Biochemist: The target is a phage tail assembly chaperone-like domain-containing protein from Achromobacter: MAFVWKNSGWFESIEGGYRVDPEYKAELMTGQVIEHYIATAEDGRPYLEKRPDPTVENLAQAVRADRDELLRLSDWSQMPDVSESIRAAYVPYRQALRDITSQARFPMNVVFPEKPKAN

The starting minibinder is: SSDEEREKKLEALKKRLIKIFKEYGFFPDDFMRNLVVNAIDNPNGFSFAEKLLDRLAEYFPNSISFKKFKKEFLKELKKILEELNQ

Computed backbone of the complex, before any changes:
Amino acid sequence: MAFVWKNSGWFESIEGGYRVDPEYKAELMTGQVIEHYIATAEDGRPYLEKRPDPTVENLAQAVRADRDELLRLSDWSQMPDVSESIRAAYVPYRQALRDITSQARFPMNVVFPEKPKAN
Amino acid sequence: SSDEEREKKLEALKKRLIKIFKEYGFFPDDFMRNLVVNAIDNPNGFSFAEKLLDRLAEYFPNSISFKKFKKEFLKELKKILEELNQ
């Protein structure tokens, strides 16, 4: 029943949308797999377009997000009542995390430091 | 009209999922907007989103943040789909 495309959605009769045949909608919905998505042409017509790969910026943001999360998960190791041996073990780990964007391969194939083994 | 009301409701639900994408920044906005459309308008949308995110995880191997993003996205998507079915 919803064969009108507008704002990346399907509607029954919305004004300013692009109406398609039921068969064409079925083609779009079937072709919308991992590698393709439904894009909007300049005139409003929906069509299948190949999904873009992540950009270098997207990959860099992922590395920074992992660094930030690993720093957050290790904040406990720097609290005043944590033992000196644990605190000392985590200082170089956390410093390697802060320096993660300095790796020559950044943002590709970055090597994250291993957590201290001092359970 | 009822279409205009539905459009506003769908846009509000899509914004909830898009907000999660923007917090993590793993992909371009257009790609993530279309993932949200697939998930909401496809009868198997949850399964599709889960499979797509598993394939995309290959760009971010062993990423703790990607795993967290996937979990948050699928949790919110499940909630949205339940709201739409009521």

Where do they meet?

Structural biologist: Binder helix 1 lies against target Phe11 and Ile14. Helices 2 and 3 and nearby loops cover target Gln32 to Tyr37 and Arg51 to Pro54, while helix 4 meets target Asp66. Every structure and binding effect here is a computational prediction, not a measurement. Changed residues are the binder's, and their partners are the target's. Each mutant is built on and compared with the current lead, initially the starting design.

Biochemist: Glu7 salt-bridges target Lys6 and hydrogen-bonds Asn7; Phe26 touches Ala62. Which way do arginine in place of Glu7 and tryptophan in place of Phe26 push binding?

Structural biologist: Downward, in the prediction. Trp26 keeps Ala62, but Arg7 loses both polar links, probably because a positive charge suits target Lys6 poorly.

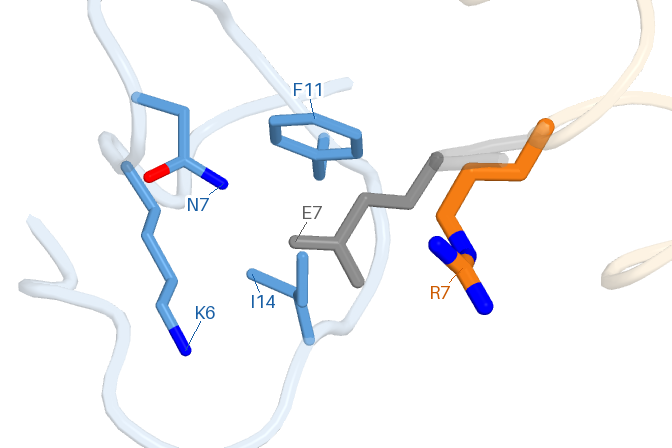
Arginine in place of Glu7 near target Lys6, Asn7 and Phe11, with old side chain gray, new orange and target blue. The close-ups each come from a single predicted structure, whose polar contacts are dashed; the text follows the consensus of the predictions, so the two can differ.

Biochemist: Arg6 bonds to Trp10's backbone; loop residue Phe60 contacts Pro54, Leu59 and Ala62. Are lysine in place of Arg6 and tyrosine in place of Phe60 tolerated?

Structural biologist: Yes, predicted affinity even improves greatly, making this the current lead. Lys6 keeps the bond and adds Phe11, while Tyr60 retains its partners. Those modest differences hardly explain the gain.

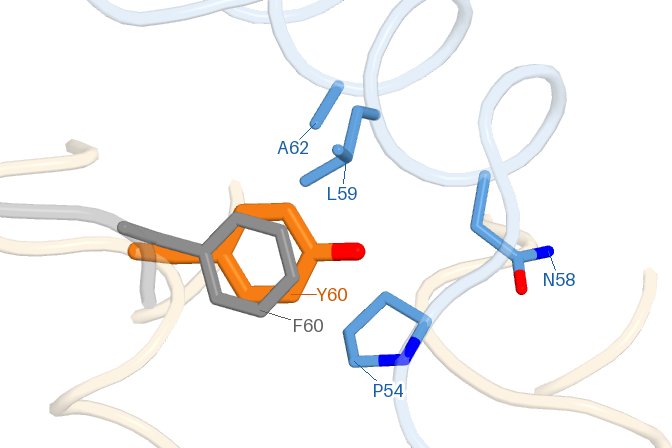
Tyrosine in place of Phe60, with target Pro54, Leu59 and Ala62.

Biochemist: Val37 touches Ser8; Ile64 lies against Asp66, Glu69 and Leu70. What should lysine in place of Val37 and phenylalanine in place of Ile64 do?

Structural biologist: They are expected to diminish binding sharply. Lys37 keeps Ser8, but Phe64 loses Glu69. The added charge or the bulkier ring may fit badly.

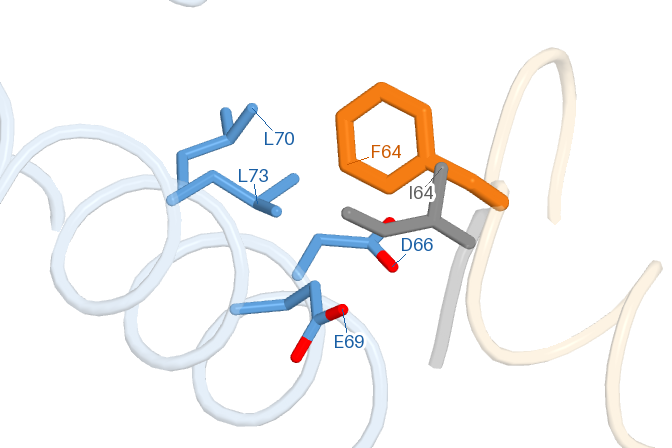
Phenylalanine in place of Ile64, with target Asp66, Glu69 and Leu70.

Biochemist: Gly25's backbone bonds to Asn58, Phe26 touches Ala62, and Tyr59 lines Arg51, Asp53 and Pro54. Is binding stronger with threonine in place of Gly25, glutamine in place of Phe26 and arginine in place of Tyr59?

Structural biologist: No, it is predicted to be far weaker. Arg59 gains salt bridges to Glu35 and Asp53, but the loop releases Asn58 and Ala62. Charge pairing apparently cannot offset the lost packing and glycine flexibility.

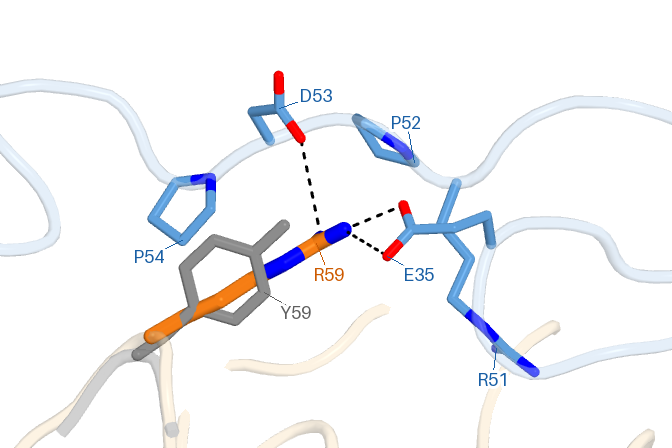
Arginine in place of Tyr59, with target Glu35, Asp53 and Pro54.

Biochemist: Phe31 touches Tyr37, Arg51 and Pro52; Arg55 touches Ile34. Are serine in place of Phe31 and lysine in place of Arg55 a gain or a loss?

Structural biologist: Seemingly neither, as modelled, so the lead stays. Only the Arg51 contact goes, suggesting this ring is dispensable.

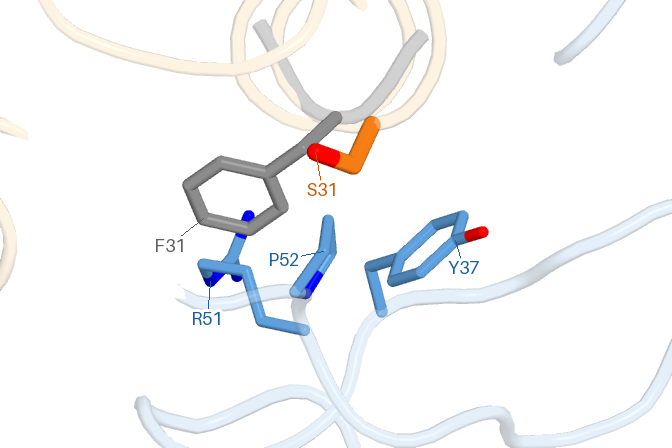
Serine in place of Phe31, with target Tyr37, Arg51 and Pro52.

Biochemist: Phe26 touches Ala62, Asp30 grazes Tyr37, and Asn34 bonds to Ser8. What happens with leucine in place of Phe26, glutamate in place of Asp30 and serine in place of Asn34?

Structural biologist: Predicted binding improves, and all three carry forward. Leu26 keeps Ala62, the longer Glu30 reaches Tyr37, and Ser34 bonds to Arg51 instead. Helix 2 may sit better.

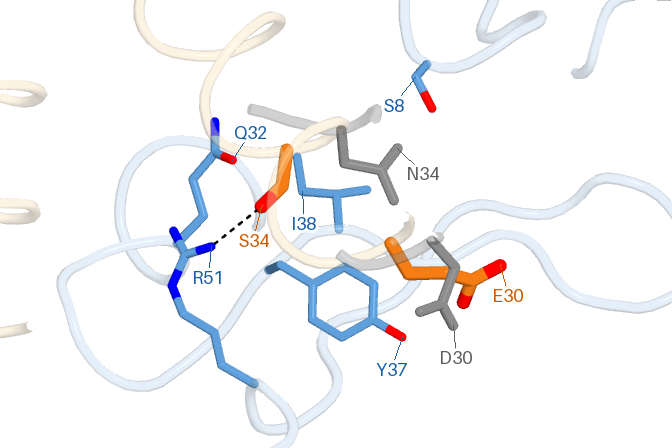
Serine in place of Asn34 and glutamate in place of Asp30, with target Ser8, Tyr37 and Arg51.

Biochemist: Phe27 touches Pro54, Asn38 bonds to Gln32, and Ser65 to Asp66. Where does binding go with methionine in place of Phe27, glutamine in place of Asn38 and threonine in place of Ser65?

Structural biologist: Upward, by prediction; this becomes the current lead. Met27 leaves Pro54, Gln38 bonds to Arg51, and Thr65 adds Ala65 packing and a bond to Asp66's backbone. Threonine's extra methyl plausibly helps, though no change is isolated.

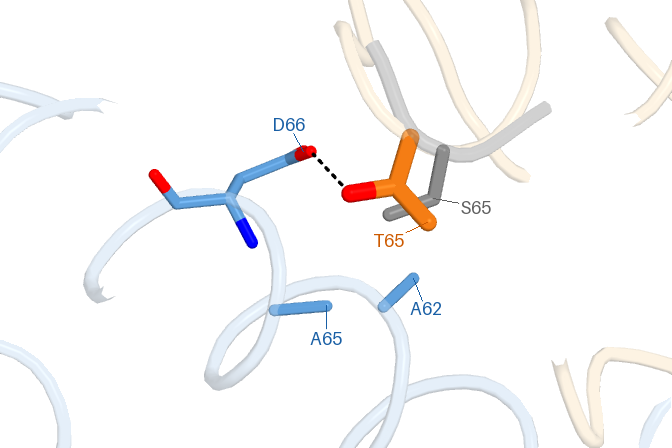
Threonine in place of Ser65, with target Ala65 and Asp66.

Biochemist: Asp3 bonds to the backbone from Glu12 to Ile14, Glu7 pairs with target Lys6, and Thr65 grips Asp66. Does affinity survive asparagine in place of Asp3, threonine in place of Glu7 and aspartate in place of Thr65?

Structural biologist: No, predicted affinity falls. Helix 1 sheds polar links, and Asp65 bonds only through its backbone, probably disfavored beside acidic Asp66.

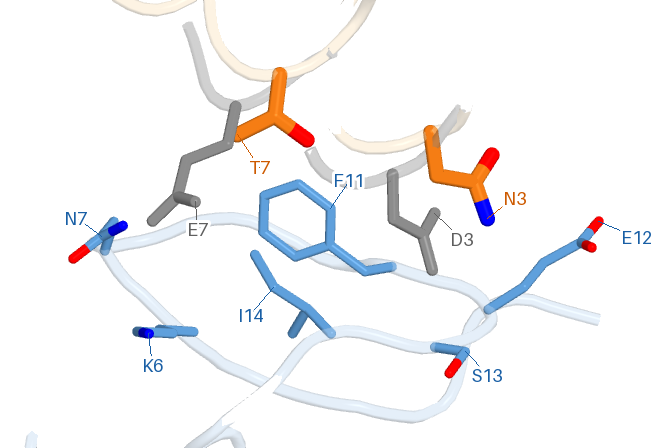
Asparagine in place of Asp3 and threonine in place of Glu7, with target Lys6 and Phe11 to Ile14.

Biochemist: Glu11 lacks steady partners, Pro28 lies along Pro52 to Pro54, and Glu30 bonds to Tyr37. What is expected from asparagine in place of Glu11, methionine in place of Pro28 and glutamine in place of Glu30?

Structural biologist: Diminished binding is expected. Gln30 loses the Tyr37 bond, Met28 keeps only Pro54, and the loop releases Asn58 and Ala62. Proline's rigidity may hold that loop in shape.

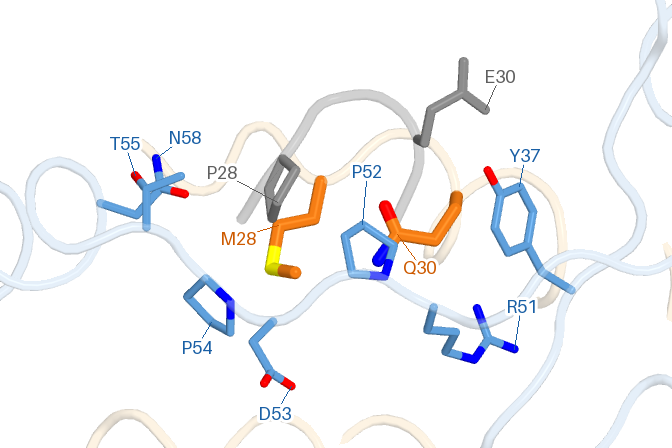
Methionine in place of Pro28 and glutamine in place of Glu30, with target Tyr37 and Pro52 to Pro54.

Biochemist: Phe31 and Leu52 flank Arg51; Tyr60 covers Pro54, Leu59 and Ala62. Do arginine in place of Phe31, phenylalanine in place of Leu52 and valine in place of Tyr60 strengthen binding?

Structural biologist: No, modelled binding is much weaker. Phe52 keeps its partners and Arg31 bonds to Pro52's backbone, but Val60 barely reaches its patch, likely being too short.

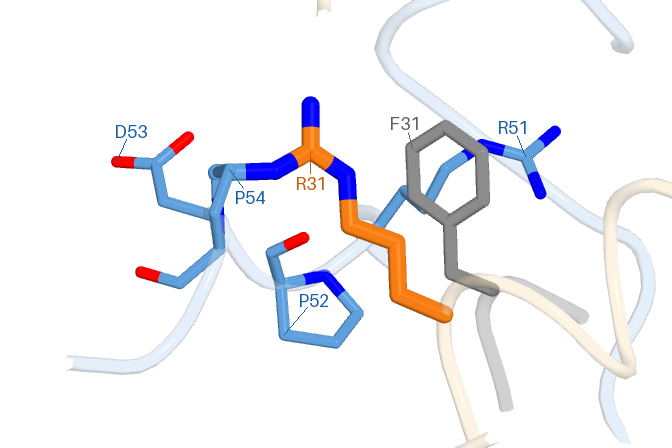
Arginine in place of Phe31, with target Arg51 and Pro52.

Biochemist: Leu10 grazes Phe11, Ser34 bonds to Arg51, and Leu52 touches Ile34 and Arg51. Gain or loss for methionine in place of Leu10, asparagine in place of Ser34 and proline in place of Leu52?

Structural biologist: A predicted wash. Met10 loses touch, Asn34 drops the bond and Pro52 of the binder leaves Ile34, so these contacts seem secondary. Proline's tolerance within a helix is unexplained.

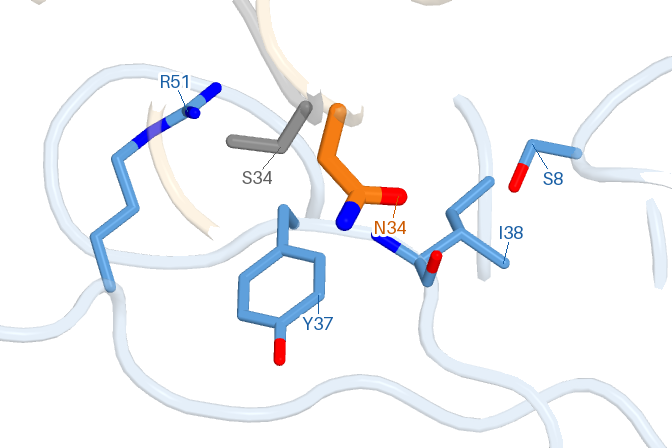
Asparagine in place of Ser34, with target Tyr37 and Arg51.

Biochemist: Arg55 salt-bridges Glu35; Tyr59 bonds to Asp53. What happens with tyrosine in place of Arg55 and phenylalanine in place of Tyr59?

Structural biologist: Computed binding stays level. Both polar links vanish, while packing on Ile34, Asp53 and Pro54 persists and probably matters more.

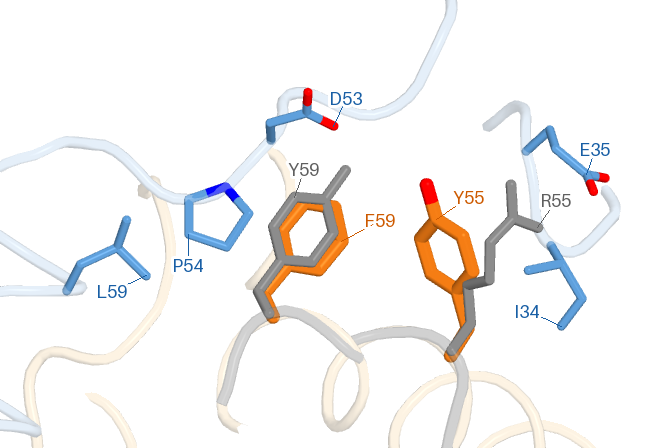
Phenylalanine in place of Tyr59 and tyrosine in place of Arg55, with target Ile34, Glu35, Asp53 and Pro54.

Biochemist: Leu26 touches Ala62, and Leu56 touches Pro54. Which way do isoleucine in place of Leu26 and glutamate in place of Leu56 move binding?

Structural biologist: Nowhere, in the prediction. Both contacts survive and Ile26 adds Gln61, so similar coverage apparently suffices.

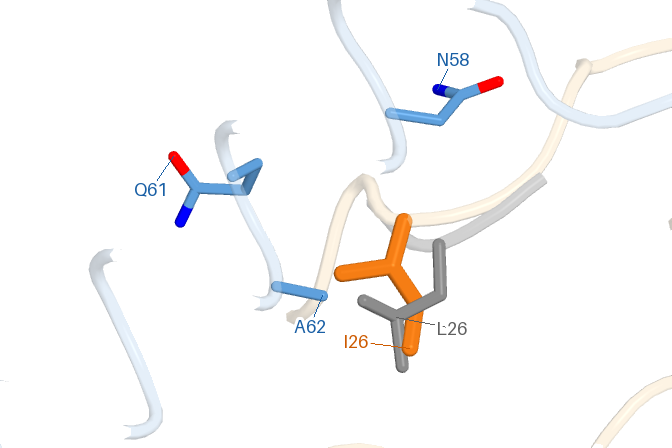
Isoleucine in place of Leu26, with target Gln61 and Ala62.

Biochemist: Asp3 bonds to Glu12 through Ile14, Glu30 to Tyr37, and Gln38 to Arg51. Are leucine in place of Asp3, valine in place of Glu30 and aspartate in place of Gln38 tolerated?

Structural biologist: Yes, with predicted affinity about unchanged. Those bonds disappear, but Asp38 bonds to Gln32, and binder Lys6 and Glu7 find Glu12, perhaps compensating.

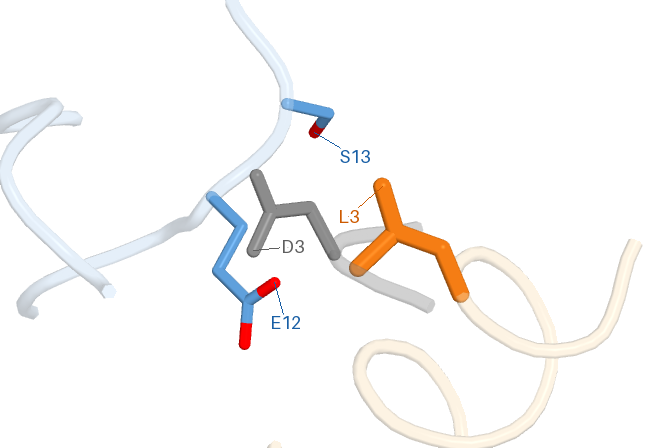
Leucine in place of Asp3 beside target Glu12 and Ser13, with the old binder laid onto the new pose.

Biochemist: Glu30 bonds to Tyr37, Gln38 to Arg51, and loop residue Ser63 to Asp66. What should glutamine in place of Glu30, asparagine in place of Gln38 and arginine in place of Ser63 do?

Structural biologist: Binding is expected to drop steeply. All three bonds go, Ile64 and Thr65 lose bonds to Asp66, and Tyr60 leaves Pro54. Arginine may be too large for this turn.

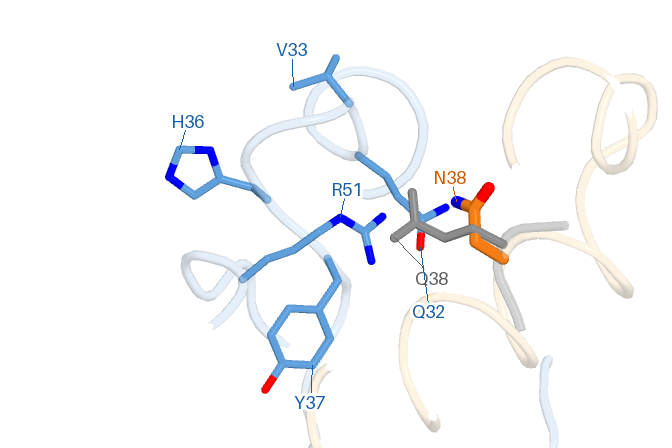
Asparagine in place of Gln38, with target Gln32 and Arg51.

Biochemist: Asp3 holds Glu12 to Ile14, Pro28 lines Pro52 to Pro54, and Arg55 pairs with Glu35. Is a mutant with histidine in place of Asp3, glutamate in place of Pro28 and histidine in place of Arg55 stronger?

Structural biologist: No, it is predicted weaker. His3 merely brushes Glu12, His55 loses the salt bridge, and Glu28 shifts to Thr55 and Asn58. Losing proline may again be costly.

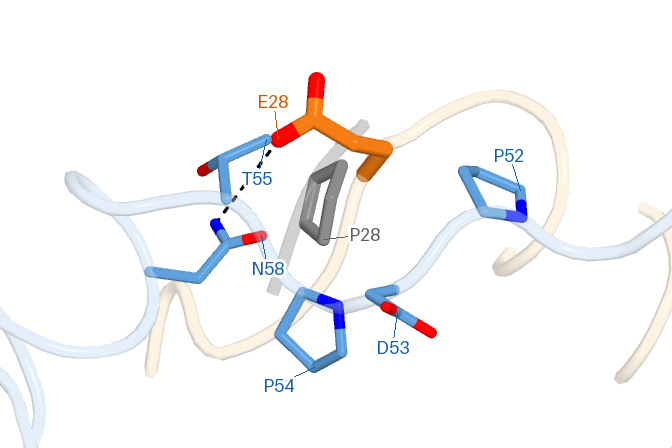
Glutamate in place of Pro28, with target Pro52 to Thr55 and Asn58.

Biochemist: Asp3 bonds to Glu12 through Ile14, and Ser63 to Asp66. Are glutamate in place of Asp3 and glutamate in place of Ser63 a gain or a loss?

Structural biologist: Seemingly a loss, as computed. Glu3 brings its charge near Glu12, and Glu63 disrupts the Asp66 bonds as arginine did, implicating size more than charge.

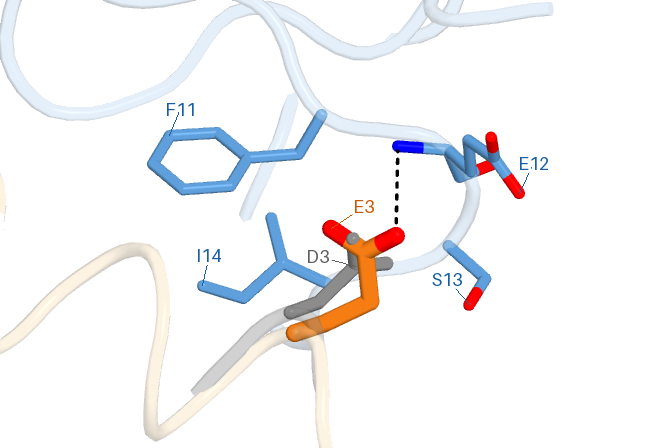
Glutamate in place of Asp3, with target Phe11 to Ile14.

Biochemist: Val37 touches Ser8, Phe48 touches Ile34, and Ser63 bonds to Asp66. What happens with alanine in place of Val37, arginine in place of Phe48 and arginine in place of Ser63?

Structural biologist: Predicted binding deteriorates. Ala37 barely reaches Ser8, and Arg48 bonds to Gln32's backbone. Arg63 manages a backbone bond to Asp66, but its neighbors again lose theirs, probably from crowding.

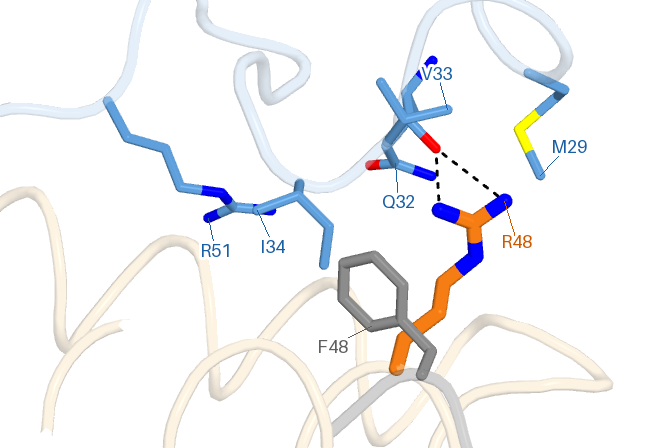
Arginine in place of Phe48, with target Gln32 and Ile34.

Biochemist: Which design comes out best?

Structural biologist: The mutant that introduced Met27, Gln38 and Thr65, also carrying Lys6, Leu26, Glu30, Ser34 and Tyr60. It is predicted to bind far better than the start, with a confidently modelled interface: SSDEEKEKKLEALKKRLIKIFKEYGLMPDEFMRSLVVQAIDNPNGFSFAEKLLDRLAEYYPNSITFKKFKKEFLKELKKILEELNQ

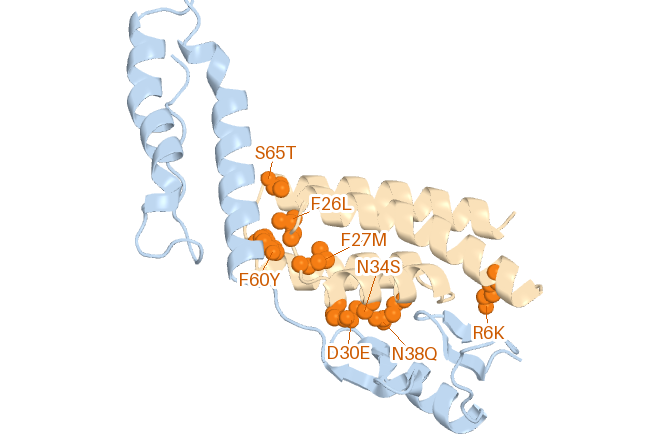
The final complex, target pale blue and binder pale orange, with changed side chains as orange spheres.

Biochemist: What does this target want?

Structural biologist: Changes came in groups, so individual credit is inferred. The predictions favor aromatics at binder positions 59 and 60 over target Pro54, with Gly25, a medium hydrophobe at 26 and Pro28 in the nearby loop. They favor Ser63, Ile64 and Thr65 around target Asp66, and Glu7 near target Lys6. Positions 30, 34 and 55 are more forgiving. They argue against long charged side chains at 63, aspartate at 65, arginine at 7, replacing Pro28, and giving up the rings at 59 and 60.